# Designing an antibody Fv against a Streptomyces aldolase

The target, a putative L-fuculose phosphate aldolase from Streptomyces: MSGPRPSKEFPLHTAFYQRDAEARAVVHLHSRQATGASCLEPWSDKSALPPLTPYFVMRVGQTPLLPYAPPGDREQAERMRALPFPFRAALLQNHGPVVTGTSVRAAVETVVELEETAALLLALGSSAARLLTAEEARELARRYESPWGD

The starting antibody Fv: VH: QVQLVQSGAEVKKPGASVKVSCKASGYTFFNNRMNWVRQAPGQGLEWMGWIFPLFRMENYAQKVQGRVTMTADTSTSTAYMDLRSLRSDDTAVYYCARKTQIYDGGKRYSDFVWGQGTTVTVSS VL: DIVMTQTPLSLSVTPGQPASISCKSSQSYPSPWLPRRFYWYLQKPGQPPQLLIYEASKRASGVPDRFSGSGSGTDFTLKISRVEAEDVGIYYCMQLRDFRLTFGQGTKVEIK

A model of the two together, with the target as the first chain:
């Protein structure tokens, strides 16, 4: 993503820190595949991407899609801050991911897994694919303490 | 310019089936949900369900669960709604509808583009 | 399993007078998000519905400012400050949740 962090990115970073007292880093990248996925209708209200792999559920968790807004839009940041379910990553429609973590390293690892999941989804295209069931995803999330569900 | 063009009116007897088509143009059909909504004469709008071709998913309203099948043909950008075991209270105008983003007058919001409607009459 | 209840179901208004329509959602969990998923539509005879209000209180493009929406929690209101002849039709509230559309029963507005 970017060099200096002008005011246009600040509201999203602030919103993540306000949601999670243990957050120590926020990463926003224009990851090519995740950006591509952000251009599609989301899989559900809580996640743009489906539970395609265990690693997505475990390492990223549910990833809401925030409707398009110009960079730095305060309304978009407020919408993200106020989402009534847990997540550590979000997709900004037509822009890309924004991810939080307890360290820069953890946040980068999360955004890398998000990018891999998006790449796999886009590569499958119209091919039939089995998704993890709601129960399989919930069990993984509970075991690995990742955000999934309410 | 998104357009939804539906098949023509149908007259059916109780117990039969009806299949209404909705041909889409002006957007990427494959990665968008297509909704079906019906309206009986003098009654309100009733959502029936949607199909989402990208994930091969359907979601049906409880009232029609078990009697409705929604399908899509991505090669022709056409959605279908098949309602079986018709009853007289299935007489209605059936609409397809698709959510779209509006950017106009400095405003950003969602709205629906509607097909012209298909009248289905179920009578003995 | 959400039910949207409109009141009144019919409204007869003298031209130039105000009108008010209430819509209540049966949603059983906290609803700070409900206004963002809440809409008002007008359906004129022989036409599909047309959007008036999005996000509970914001007017769609081209909608006259005599229309206003308000509400929070599970209770929402549409007001028309001065009803005109072109406002005749059936008004619906609608909630869009998890991509499911739930409509109120409709409120028929007529001119006396």
């Amino acid at each position: 993503m970017s060099g200096p962090r002008p005011s246009k990115e600040f509201p999203l970073h602030t919103a993540f820190y306000q949601r999670d007292a243990e957050a120590r880093a926020v990463v926003h990248l224009h990851s090519r595949q995740a950006t591509g996925a952000s251009c599609l209708e989301p899989w559900s209200d809580k996640s743009a991407l489906p539970p395609l792999t265990p690693y997505f559920v475990m390492r990223v968790g549910q990833t809401p899609l925030l409707p398009y807004a110009p960079p730095g839009d305060r309304e978009q940041a407020e919408r993200m801050r106020a989402l009534p379910f847990p997540f550590r990553a979000a997709l900004l429609q037509n822009h890309g991911p924004v991810v939080t973590g307890t360290s820069v390293r953890a946040a980068v690892e999360t955004v890398v897994e998000l990018e891999e999941t998006a790449a796999l989804l886009l590569a499958l295209g119209s091919s039939a694919a089995r998704l993890l069931t709601a129960e399989e995803a919930r069990e993984l999330a509970r075991r690995y303490e990742s955000p999934w569900g309410d | 310019q998104v357009q939804l063009v539906q098949s023509g009116a149908e007259v059916k007897k109780p117990g039969a089936s009806v299949k209404v088509s909705c041909k889409a143009s002006g957007y990427t059909f494959f990665n968008n949900r297509m909704n079906w909504v019906r309206q009986a004469p003098g009654q309100g709008l009733e959502w029936m369900g949607w199909i989402f071709p990208l994930f091969r998913m359907e979601n049906y309203a409880q009232k029609v669960q078990g009697r409705v099948t929604m399908t899509a043909d991505t090669s022709t950008s056409t959605a279908y709604m098949d309602l079986r075991s018709l009853r007289s209270d299935d007489t209605a105008v059936y609409y397809c509808a698709r959510k779209t983003q509006i950017y106009d007058g400095g405003k950003r919001y969602s709205d629906f583009v509607w097909g012209q409607g298909t009248t289905v009459t179920v009578s003995s | 399993d959400i039910v949207m209840t409109q009141t009144p179901l019919s409204l007869s208004v003298t031209p130039g007078q105000p009108a008010s329509i209430s819509c209540k959602s049966s949603q059983s969990y906290p609803s700070p998000w409900l206004p963002r998923r809440f809409y008002w539509y007008l359906q004129k005879p022989g036409q599909p519905p047309q959007l008036l209000i999005y996000e509970a209180s914001k007017r769609a493009s081209g909608v006259p400012d005599r229309f206003s929406g308000s509400g929070s929690g599970t209770d929402f209101t549409l007001k028309i400050s001065r009803v005109e002849a072109e406002d005749v039709g059936i008004y619906y509230c609608m909630q869009l949740r998890d991509f499911r559309l739930t409509f109120g029963q409709g409120t028929k507005v007529e001119i006396k």

HC and LC mark the antibody's heavy and light chains, each numbered sequentially. All structures and binding effects here are computed rather than measured, and may be mistaken.

At the starting site, CDR-H1, CDR-H2 and CDR-L3 surround the target loop from Leu40 to Asp45. The first two also reach target residues between Leu121 and Ala128. CDR-H3 meets target Tyr68, Ala69 and Asp73, while CDR-L1 and CDR-L2 face the target helix carrying Glu75 and Arg79. Each candidate makes one replacement in the baseline, the best design so far.

## 1. HC p.Phe30Leu

This CDR-H1 replacement makes binding less likely, by the model. Phenylalanine rests against target Gly125 and Ser126, whereas leucine cannot be placed reliably. A flat ring may suit this stretch better, and phenylalanine stays.

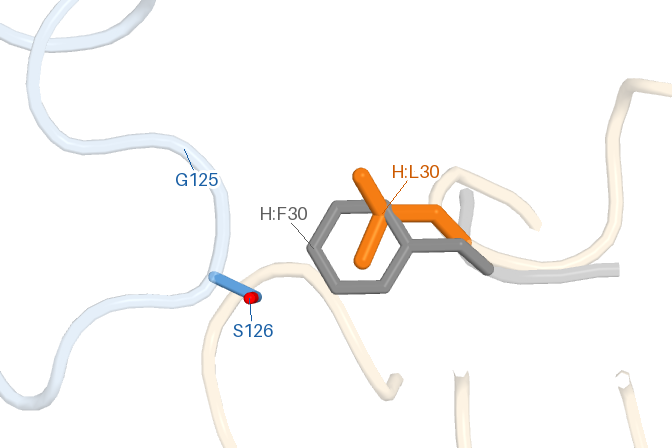
HC p.Phe30Leu, with the old side chain in gray, the new in orange, and target Gly125 and Ser126 in blue. Each close-up shows one of several predicted models, with close polar atoms joined by dashes; the text follows the consensus of the predictions, so the two can differ.

## 2. HC p.Arg56Leu

With leucine at this CDR-H2 position, the model finds the candidate less likely to bind. Both residues touch target Ala128, but leucine's hydrocarbon side chain cannot reproduce arginine's hydrogen bond to the target Ser126 backbone. Losing the polar tip plausibly matters, and arginine remains.

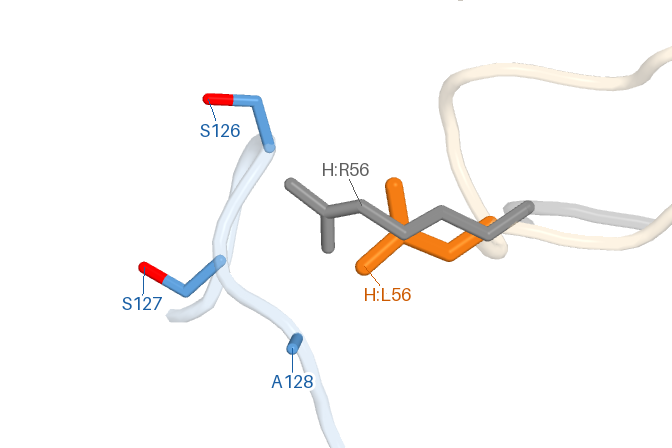
HC p.Arg56Leu beside target Ser126, Ser127 and Ala128.

## 3. LC p.Trp33Met

Methionine here in CDR-L1 leaves the predicted chance of binding about the same. Tryptophan lies against target Ala82, Leu83 and Pro84, while methionine finds no lasting partner. The contacts do not explain this tolerance. The baseline keeps tryptophan.

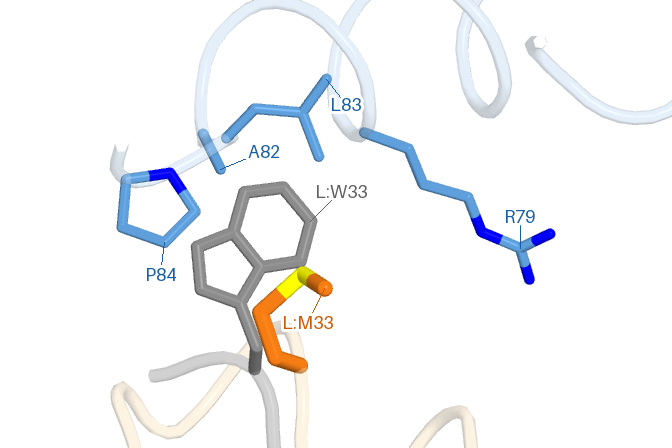
LC p.Trp33Met with target Arg79, Ala82, Leu83 and Pro84.

## 4. HC p.Met57Lys

This CDR-H2 candidate is more likely to bind, by the model, and becomes the baseline. Lysine keeps methionine's packing against target Trp43 and adds a hydrogen bond to its backbone. A carbon chain ending in a donor seems well suited to doing both. Elsewhere, LC Arg36 gains a salt bridge to target Glu75, while HC Arg33 loses packing and a hydrogen bond with target Glu41.

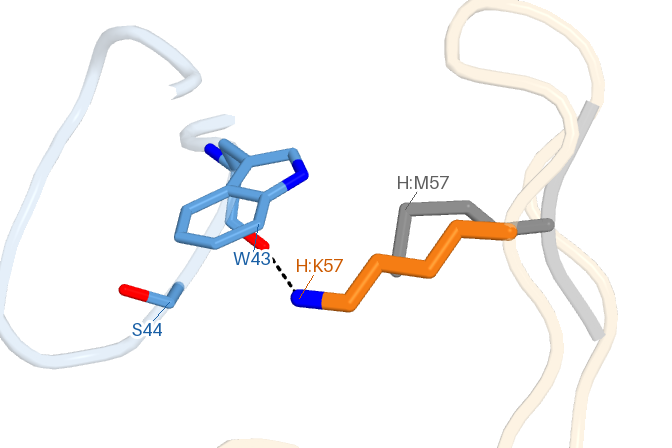
HC p.Met57Lys next to target Trp43 and Ser44.

## 5. HC p.Asn31Gly

Removing this CDR-H1 side chain raises the modelled likelihood of binding, so glycine is carried forward. Asparagine touches target Leu40 and Glu41 and hydrogen-bonds to the latter's backbone. Glycine instead bonds to that glutamate backbone to backbone.

HC Thr28 now meets target Leu40, and HC Asn32 and Arg33 settle against target Glu41. Glycine may let the loops approach more closely, though HC Lys57 and LC Asp98 each lose a hydrogen bond.

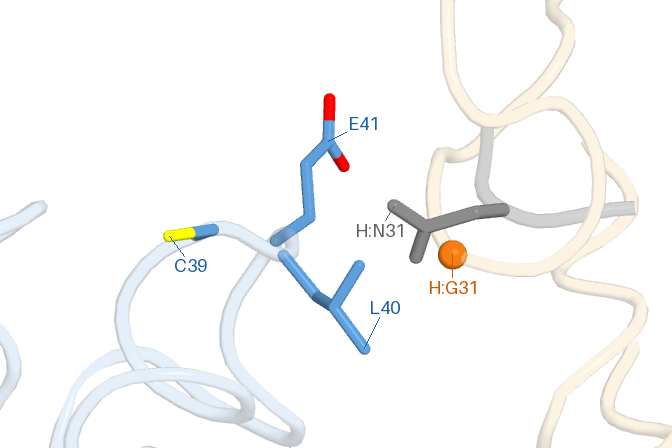
HC p.Asn31Gly alongside target Cys39, Leu40 and Glu41.

## 6. HC p.Phe55Met

The model rates this CDR-H2 candidate less likely to bind, and the baseline holds. Methionine touches target Trp43, Pro50 and Leu121, just as phenylalanine does. HC Arg56 gains contacts, but HC Thr28, Gly31 and Asn32 lose theirs with target Leu40 and Glu41. Flexible methionine may anchor the antibody less precisely.

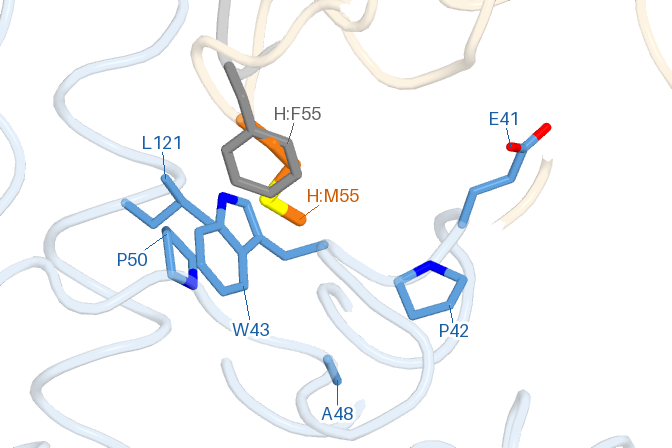
HC p.Phe55Met among target residues including Trp43, Pro50 and Leu121.

## 7. HC p.Asn32Arg

Binding becomes less likely in the model with this CDR-H1 arginine, which is dropped. It preserves asparagine's contact with target Glu41 and adds a hydrogen bond to the target Cys39 backbone, but HC Thr28 leaves target Leu40. The extra bulk may cost more than the bond repays.

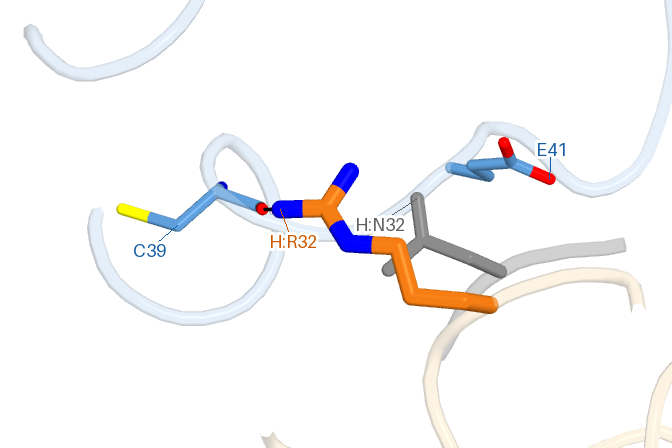
HC p.Asn32Arg near target Cys39 and Glu41.

## 8. HC p.Gly31Tyr

Tyrosine lowers the predicted likelihood of binding, so glycine stays. The new residue touches target Leu40 but forfeits the backbone bond to target Glu41. HC Thr28, Asn32 and Leu54 also lose packing, suggesting that the ring props the surfaces apart.

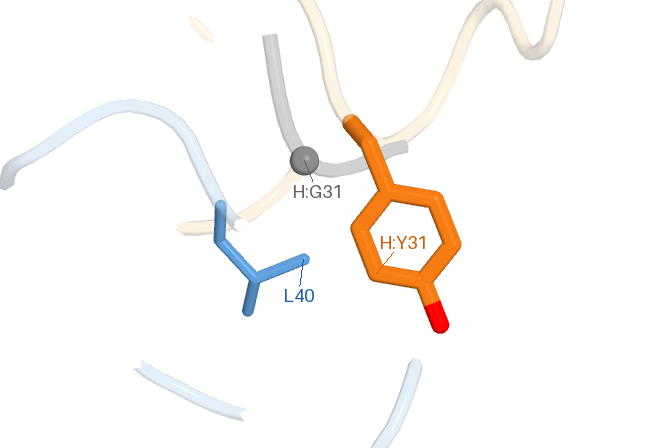
HC p.Gly31Tyr with target Leu40.

## 9. HC p.Arg56Tyr

By the model, this candidate is about as likely to bind as the baseline, which stands. Arginine here touches only target Ala128, while tyrosine spreads across target Ser126, Ser127 and Ala128. Broader contact brings no evident advantage.

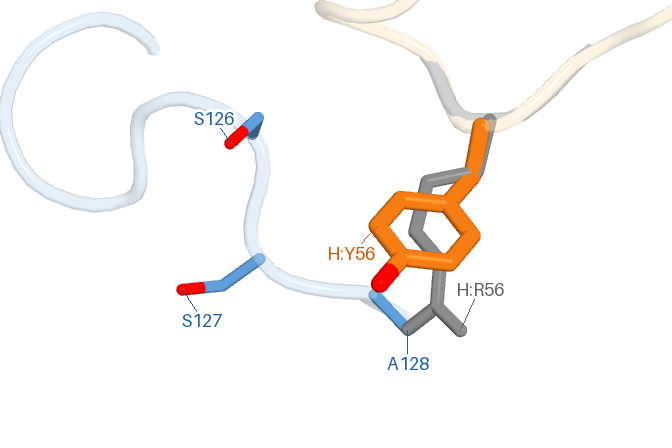
HC p.Arg56Tyr beside target Ser126, Ser127 and Ala128.

## 10. HC p.Arg108Ser

Serine at this CDR-H3 position makes binding more likely, by the model, and joins the baseline. Arginine's packing against target Ala69 and salt bridges to target Asp73 and Glu75 give way to a hydrogen bond with the target Tyr68 backbone.

Meanwhile, HC Gln101 reaches target Gln93, and HC Tyr103 reaches target Ala69 and Pro70. The smaller residue probably lets its neighbours settle in. Salt bridges can be worth less than they appear, since charged groups must shed water to pair.

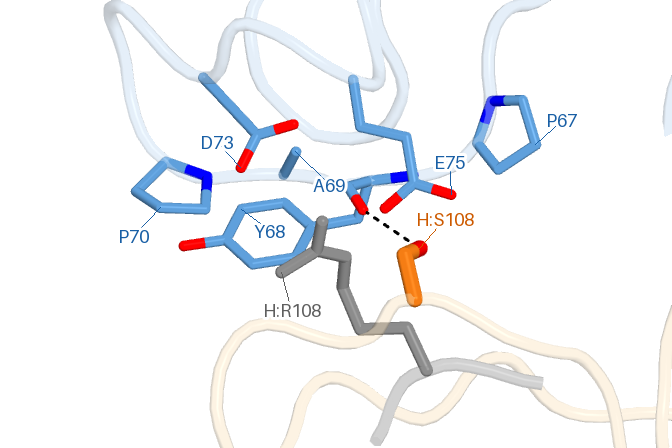
HC p.Arg108Ser with target residues including Tyr68, Ala69, Asp73 and Glu75.

## 11. HC p.Leu54His

This CDR-H2 candidate is predicted to be less likely to bind and is set aside. Histidine retains leucine's contacts with target Leu121 and Gly125, hydrogen-bonds to the latter's backbone, and touches target Leu40, which HC Thr28 loses. Placing a polar ring between leucines may carry a penalty.

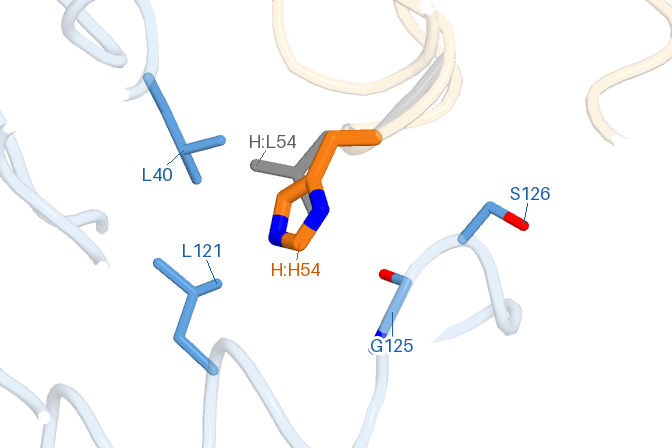
HC p.Leu54His among target Leu40, Leu121, Gly125 and Ser126.

## 12. HC p.Gln101Ile

The model makes binding far less likely with this CDR-H3 isoleucine, so glutamine remains. Glutamine touches target Pro67 and Gln93; isoleucine keeps only the latter, and HC Tyr103 loses target Ala69. Branching near the backbone may distort the loop, though these modest losses do not fully explain so large a drop.

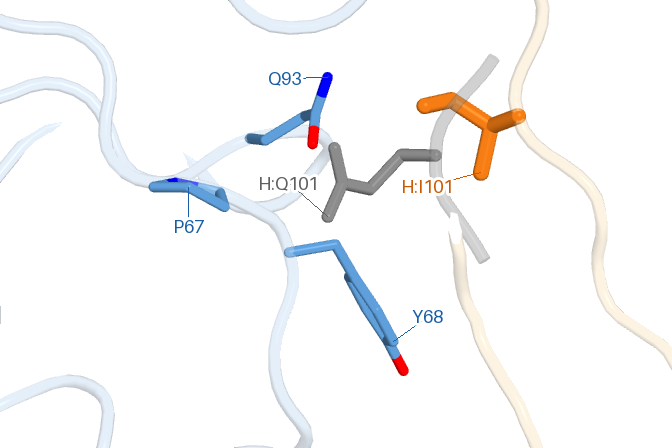
HC p.Gln101Ile near target Pro67, Tyr68 and Gln93.

## 13. HC p.Arg56Tyr

Repeated on the baseline containing HC Ser108, this replacement again leaves the modelled chance of binding essentially unchanged. Arginine now bonds to the target Ser126 backbone and touches target Ala128. Tyrosine lies along target Ser126 through Ala128 and hydrogen-bonds to their backbone. Either large, polar-tipped residue appears adequate, and arginine is retained.

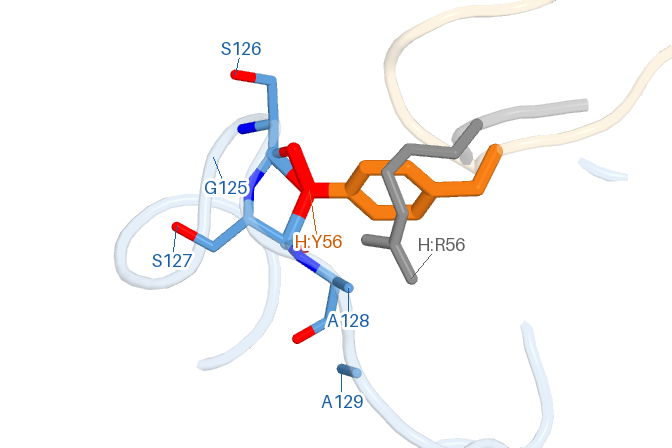
HC p.Arg56Tyr along target Gly125 through Ala129.

## 14. HC p.Phe55Leu

Leucine gives a candidate more likely to bind, by the model, and a new baseline. It keeps target Trp43 and Leu121, trades target Pro50 for Leu124, and forms a backbone-to-backbone hydrogen bond with target Gly125. HC Phe30 and Phe52 also gain packing. Since methionine fares poorly here, leucine's compact, branched shape probably matters beyond hydrophobicity alone.

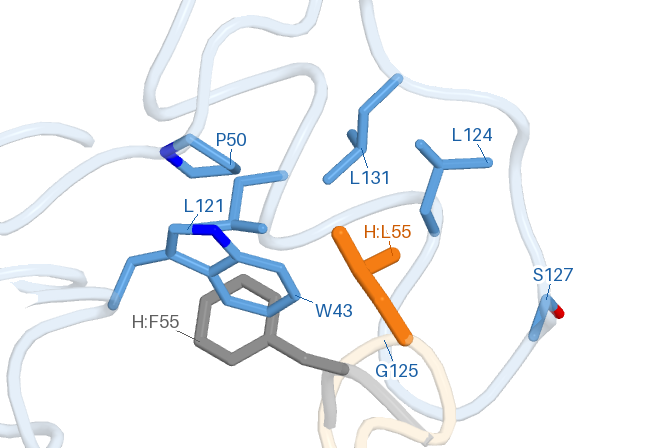
HC p.Phe55Leu with target residues including Trp43, Pro50, Leu121, Leu124 and Gly125.

## 15. HC p.Gly31Phe

With phenylalanine, the predicted likelihood of binding falls steeply, and glycine is kept. The backbone bond to target Glu41 is no longer seen, and the ring's position is uncertain. As with tyrosine, crowding is a reasonable inference.

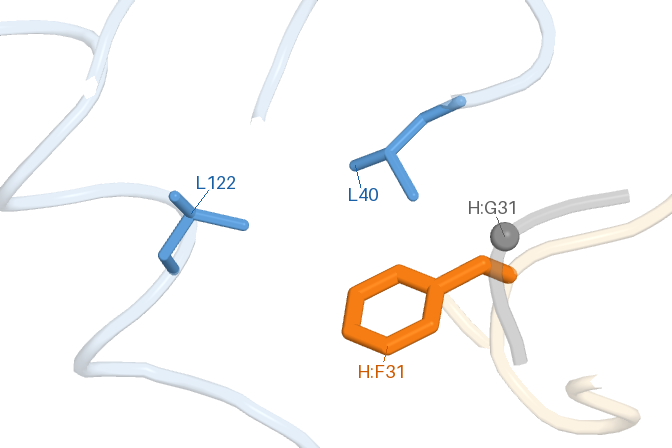
HC p.Gly31Phe with target Leu40 and Leu122.

## 16. LC p.Asp98Asn

This CDR-L3 candidate is neither clearly more nor less likely to bind, by the model, so aspartate stays. Both residues hydrogen-bond through their backbone to target Asp45. Asparagine removes a close pairing of negative charges, but HC Lys57 loses its bond to the target Trp43 backbone, perhaps cancelling any benefit.

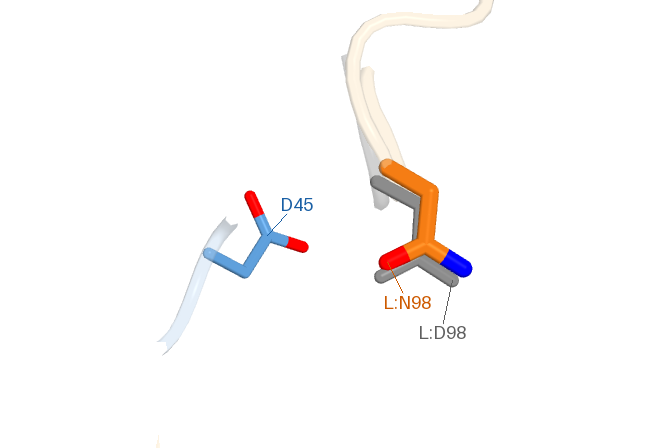
LC p.Asp98Asn opposite target Asp45.

## The resulting design

The best design overall: VH: QVQLVQSGAEVKKPGASVKVSCKASGYTFFGNRMNWVRQAPGQGLEWMGWIFPLLRKENYAQKVQGRVTMTADTSTSTAYMDLRSLRSDDTAVYYCARKTQIYDGGKSYSDFVWGQGTTVTVSS VL: DIVMTQTPLSLSVTPGQPASISCKSSQSYPSPWLPRRFYWYLQKPGQPPQLLIYEASKRASGVPDRFSGSGSGTDFTLKISRVEAEDVGIYYCMQLRDFRLTFGQGTKVEIK

It carries HC p.Asn31Gly, p.Phe55Leu, p.Met57Lys and p.Arg108Ser, with LC unchanged. By the model, it is far more likely to bind than the starting antibody, and its interface is confidently predicted.

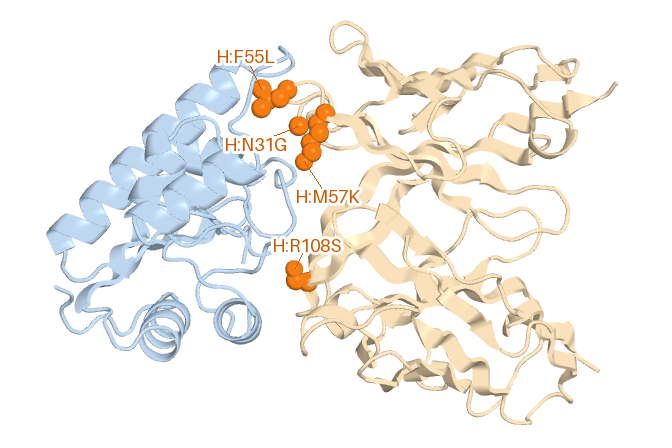
The whole final complex, with the target pale blue, the antibody pale orange, and side chains that differ from the start as orange spheres.

## What this target wants

The predictions favor close approach to the target's loop backbones. That means glycine at HC 31 against target Glu41, serine at HC 108 against target Tyr68, and lysine at HC 57 to pack and bond with target Trp43. Around target Leu121, they favor leucines at HC 54 and 55. They also support keeping HC Phe30, Asn32 and Gln101, with arginine or tyrosine at HC 56.

Salt bridges join HC Arg33 to target Glu41, and LC Arg37, Glu55 and Lys58 to target Asp45, Arg79 and Glu75, respectively. HC Phe52, HC Tyr103 and LC Phe99 supply aromatic packing. None of these is varied, so their importance remains untested.

The predictions discourage aromatic rings at HC 31, arginine at HC 32, histidine at HC 54, methionine at HC 55, leucine at HC 30 or 56, and isoleucine at HC 101. On this surface, a replacement's effect on its neighbours appears to matter as much as the contacts it makes itself.